# Designing a minibinder for a clostridial acyl carrier protein

The target is an acyl carrier protein from Clostridia. Its binding site is a mostly helical, acidic surface with a hydrophobic patch.

Target sequence: MIFEEVRAQIAEVLAVNADEIKMNTRPIEDLNADSLDVVELSVAFERRYGLKLPEDELIDLDTVRDIVNYIERRLAAERAAVLKEMP

Starting binder, 94 residues: SRVRRMRRKLLRKARRYRRMAEDEKKEAGGEDREELERIEARLERLEEIVESVPDDDDDDDDDDDDEDFRRLEEIKEELVEAYREFVAIVRARQ

The predicted pose of the binder on its target:
């Protein structure tokens, strides 16, 4: 599930217990994520999902729920693009 | 304190990036290996600089705290650059 994967990545990058991370958790405000953490998360999510996730867009997301929804929207858009290219 | 938290974070990340570069180096050769060695050396120097910032100082001397924090912010920017260089090598090798 994407939430569980996002939670695990945030926990690893920020060195916090994954149990502290909920859908309404705000990585910057609640967990003190900074620009370096955002760069790492951008790379981690790109590797996991095959998406280019601009740091500028990622830093504008407030909660974990926002991040999950963003990734889901991006994955859905990729699937739709692939289906249009299929014969 | 913000200085102590930032210092701890930067040490953890510099050490982690160095391990990642060392691991990637095991599979790399030629110019990639040389570039990873340079990144490793840069990370080692950054780690040493972070270690030189006091971590037991709980004093409320604003001048010292502001200077230390600004120094750590500069080191953070160098860590970002080193990490991006590392990632660029890894991406090119995929």

Target L36, V39 and V43 form the patch, and the nearby acids include D34, D37, E40 and E55. All structures and outcomes here come from computer prediction rather than experiment. Each variant is built from, and compared with, the working design, meaning the best so far.

1. Binder Y83, in helix 3, rests against target V39, E40 and V43. What would you anticipate from Y83→F? A decline in predicted binding. Phenylalanine touches the same residues, so the missing hydroxyl seems to matter, although the contacts do not show why. Y83 stays.

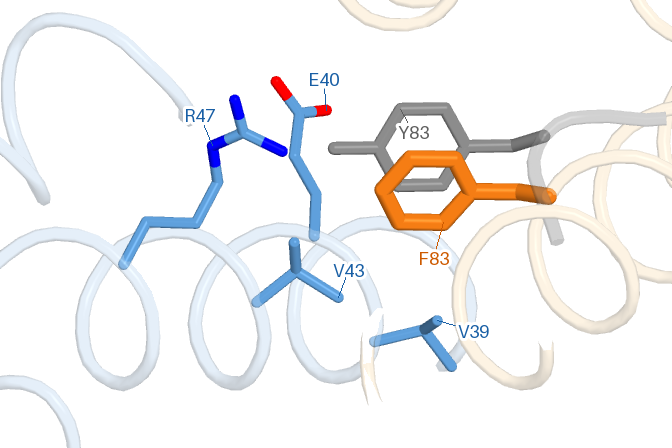
Binder Y83→F near target V39, E40, V43 and R47, with the old side chain gray, the new one orange and target residues blue. These views use one predicted model apiece and draw its polar contacts as dashes; the text counts only contacts that most of the models share.

2. Binder Y17, in helix 1, lies against target L36 and E40 and hydrogen-bonds to E40. Does Y17→M damage the interface? Yes, predicted binding suffers. Methionine makes no lasting target contact, probably because its flexible chain replaces neither the flat ring nor the hydrogen-bonding hydroxyl. Y17 stays.

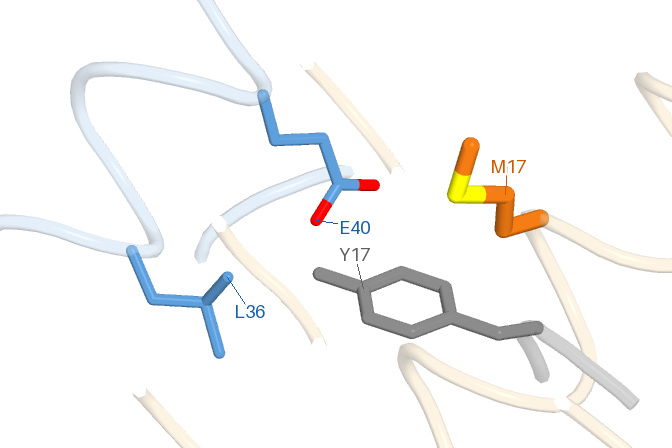
Binder Y17→M near target L36 and E40.

3. Binder R12, in helix 1, hydrogen-bonds to the backbone of target V13 and touches A15, while binder Y83 covers target V39, E40 and V43. Should R12→K with Y83→R bind worse than the working design? Yes, it is predicted to be far worse, and is dropped. The binder cannot be placed reliably, so its contacts are unknown. Putting a charge against the target's valines may be costly, but neither change is tested alone.

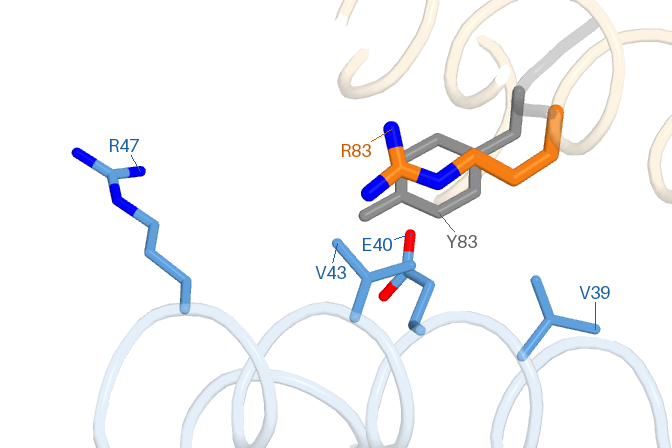
Binder Y83→R with target V39, E40, V43 and R47.

4. Binder K13, in helix 1, forms salt bridges with target D37 and E40, leans on L36 and E40, and hydrogen-bonds to the target's V13 backbone. If only improvements are worth keeping, does K13→Y qualify? It does not; predicted binding falls sharply. Tyrosine still touches target L36 and E40 and hydrogen-bonds to D37, but the salt bridges and backbone bond vanish. This acidic spot probably needs a positive charge.

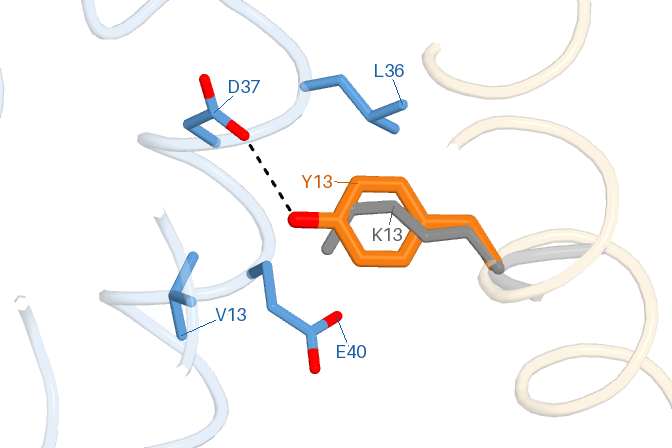
Binder K13→Y near target V13, L36, D37 and E40, with the old binder laid onto the new pose.

5. Binder E35, in helix 2, has no stable target contact, while binder R84, in helix 3, touches target V39 and pairs with E55. What would you expect from E35→R with R84→K? Essentially no change in predicted binding. Binder R35 stays out of contact and K84 keeps both interactions, suggesting that either long, positive side chain serves at 84. Neither change is kept.

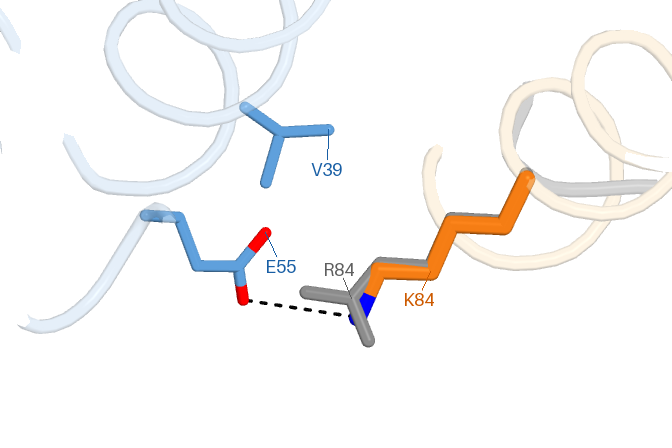
Binder R84→K near target V39 and E55.

6. Binder K9, in helix 1, forms salt bridges with target D34 and D37, rests on D34 and hydrogen-bonds to the N32 backbone. Does K9→Y harm the interface? Yes, binding is expected to suffer. Tyrosine hydrogen-bonds to both aspartates, but a neutral ring apparently suits them less than lysine's charged tip. K9 stays.

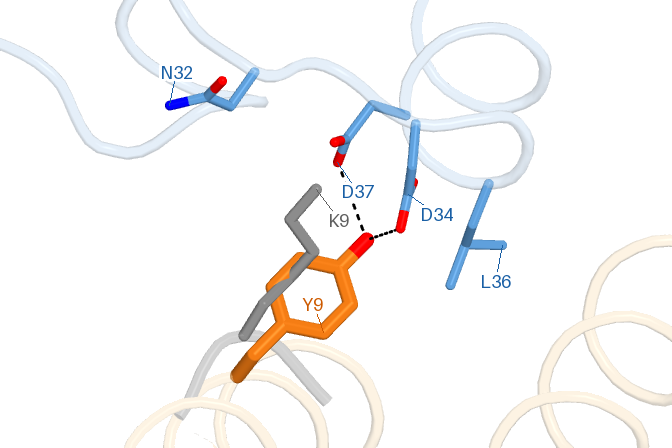
Binder K9→Y near target N32, D34, L36 and D37.

7. Binder E47, in helix 2, makes no lasting contact with the target. Should E47→L bind worse than the working design? No, it is predicted to bind better, and becomes the working design. Leucine makes no lasting contact either, so the contacts do not explain the gain. It might stabilize the binder's own helices.

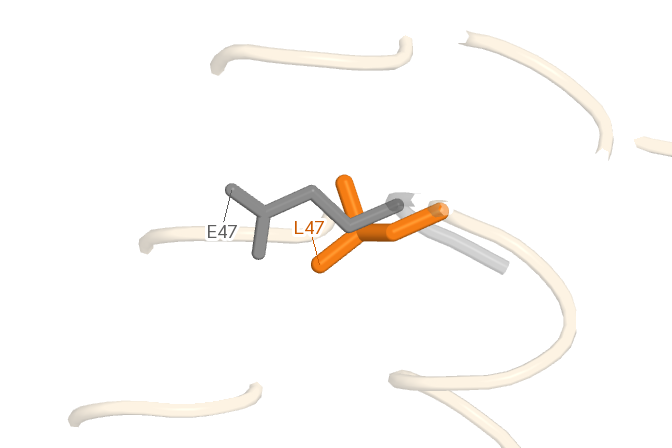
Binder E47→L, with no target residue close enough to draw.

8. Binder K9 still rests on target D34 and pairs with D34 and D37. Does K9→R qualify as an improvement? It does not; predicted binding drops steeply, and K9 stays. Arginine keeps both salt bridges but loses the close fit against D34. Its broader tip may sit less well, though the contacts hardly explain so large a loss.

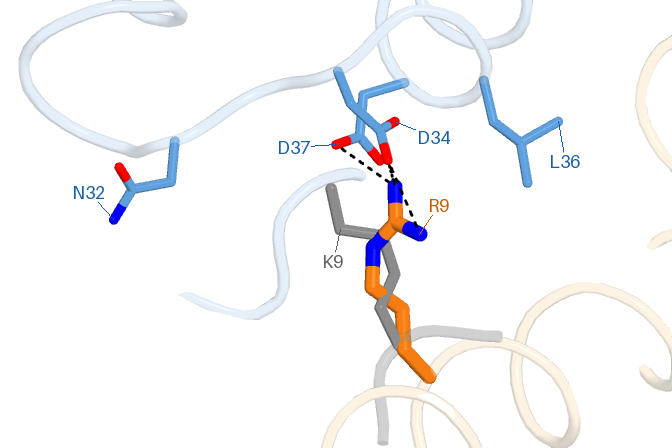
Binder K9→R near target N32, D34, L36 and D37.

9. Binder K13 retains its contacts with target V13, L36, D37 and E40. What would you anticipate from K13→Y now that the binder carries L47? A large predicted decline, this time with no dependable placement on the target. The likely cause is again the lost charge beside target D37 and E40. K13 stays.

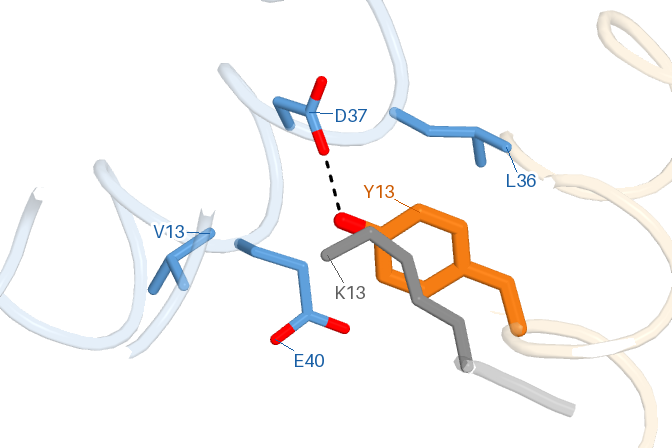
Binder K13→Y with target V13, L36, D37 and E40.

10. Binder R91, near the end of helix 3, forms a salt bridge with target E46. Does R91→D damage the interface? No, predicted binding benefits, and D91 joins L47 in the working design. Aspartate pairs with target R47 instead. Opposite charges sit side by side on the target here, and a short acid may reach R47 while staying clear of E46.

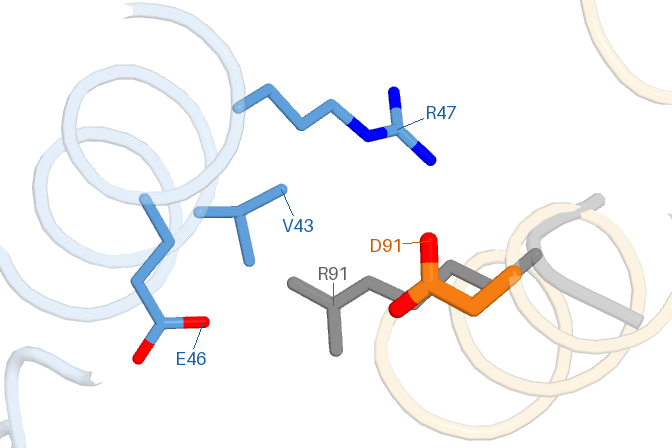
Binder R91→D near target V43, E46 and R47.

11. Binder K9 pairs with target D34 and D37. Should K9→L bind worse than the working design? Yes, it is predicted to be much worse, so K9 stays. Leucine touches target D34 and L36 but cannot form salt bridges, and binder K76 also loses its bridge to D34. A hydrocarbon probably leaves these acids poorly compensated.

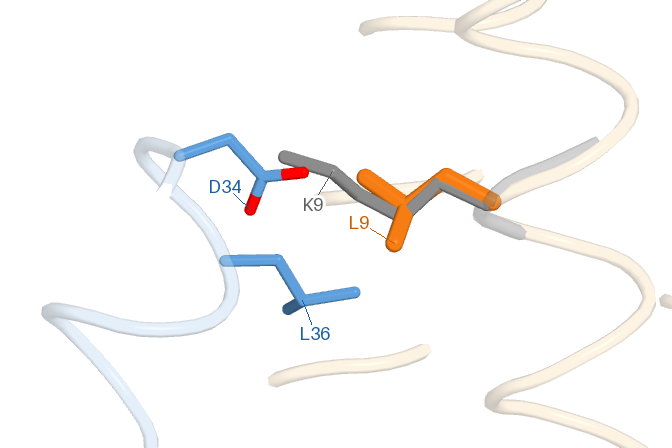
Binder K9→L near target D34 and L36, with the old binder laid onto the new pose.

12. Binder R84 touches target V39 and pairs with E55, while binder D91 pairs with target R47. Does R84→D with D91→E earn a place? It does not; modelled binding goes far down. Binder D84 only grazes target V39, binder E91 sits near the like charge of target E46, and both salt bridges disappear. Lost attraction and added repulsion may both contribute, but the changes cannot be judged separately.

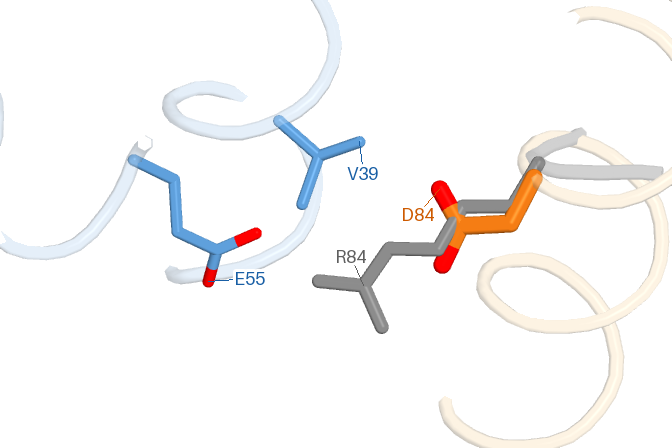
Binder R84→D near target V39 and E55.

13. Binder K9 bridges target D34 and D37, and binder D91 pairs with target R47. What would you expect from K9→R with D91→N? A large decline in predicted binding, so neither is kept. Binder R9 retains both bridges, while neutral N91 merely brushes target R47. Variant 8 suggests that arginine could account for the loss, leaving asparagine's share uncertain.

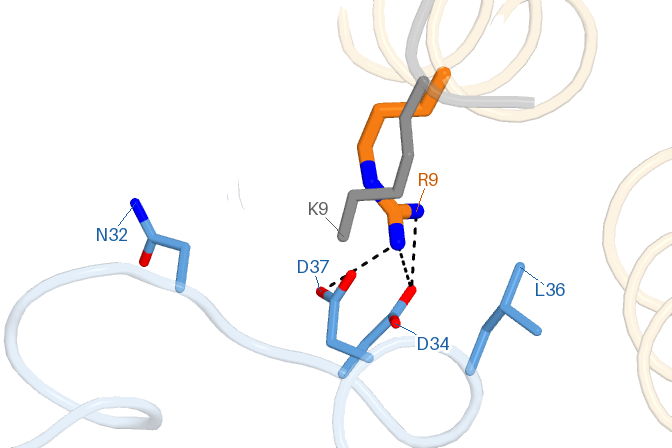
Binder K9→R beside target N32, D34, L36 and D37.

14. Binder M20, in helix 1, has no stable target contact, while binder K76, in helix 3, lies against target D34 and L36 and pairs with D34. Does M20→E with K76→R hurt the interface? No, binding is predicted to benefit, and both enter the working design. Binder E20 stays out of contact, while R76 keeps the old interactions and adds a hydrogen bond to target S35. Binder E77 also bonds to S35, and binder V80 settles against target S35 and V39. This wider network plausibly explains the gain, though neither change is isolated.

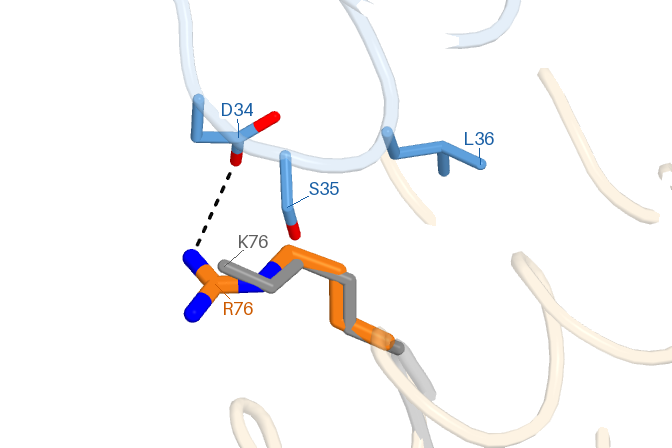
Binder K76→R near target D34, S35 and L36.

15. Binder R12 now only skims target E12, V13 and A15. Should R12→A bind worse than the working design? No, predicted binding is about the same, and R12 stays. Alanine makes no lasting contact, and binder D91 comes near the like charge of target E46. The arginine apparently contributes little in this design.

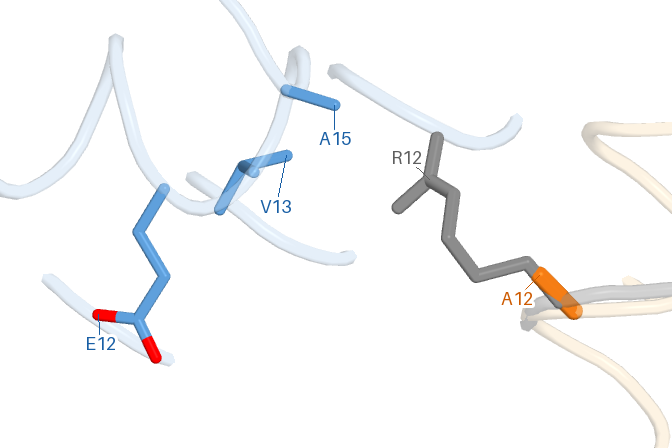
Binder R12→A near target E12, V13 and A15.

16. In helix 3, binder E67 has no stable target contact, and binder R84 touches target V39 and pairs with E55. Does E67→R with R84→K qualify as an improvement? It does not; predicted binding is flat, and neither is kept. Binder R67 stays out of contact and K84 preserves both interactions, although binder V80 loses touch with target V39. Lysine again seems an adequate substitute.

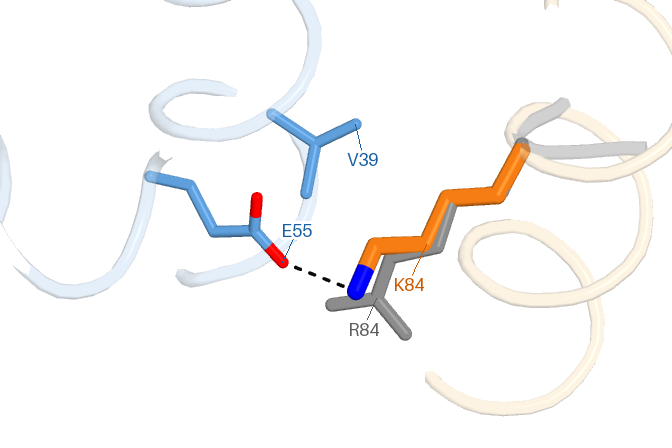
Binder R84→K beside target V39 and E55.

The best design overall is variant 14, which carries M20→E, E47→L, K76→R and R91→D. It is predicted to bind far better than the start, and its interface is modelled with confidence.

Final sequence: SRVRRMRRKLLRKARRYRREAEDEKKEAGGEDREELERIEARLERLLEIVESVPDDDDDDDDDDDDEDFRRLEEIREELVEAYREFVAIVDARQ

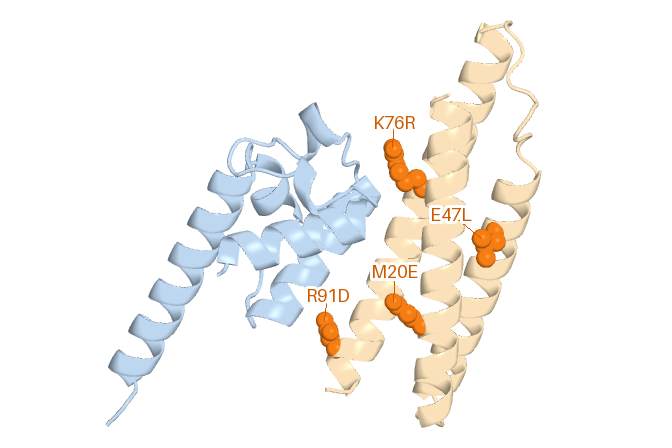
The final complex, with the target pale blue, the binder pale orange and side chains that differ from the start as orange spheres.

The predictions favor a binder that covers the hydrophobic patch and meets the surrounding acids with positive charges. On helix 1, that means lysine at 9 for target D34 and D37, lysine at 13 for target D37 and E40, and tyrosine at 17 for target L36 and E40. Binder R16, never varied, also pairs with target E40.

On helix 3, binder L79, V80 and V87, also never varied, cover the patch alongside Y83, where tyrosine is preferred to phenylalanine. Arginine at 76, tested only together with E20, joins binder E77 in engaging target S35. Position 84 appears to accept arginine or lysine opposite target E55. Aspartate is favored over arginine at 91, although its bridge to target R47 is not among the final contacts, and leucine at binder position 47 helps without a lasting target contact.

The predictions disfavor replacing binder K9, even with arginine, putting tyrosine at 13, or putting methionine at 17. Arginine at 83, aspartate at 84, and glutamate or asparagine at 91 also warrant caution, though each appears only alongside another change.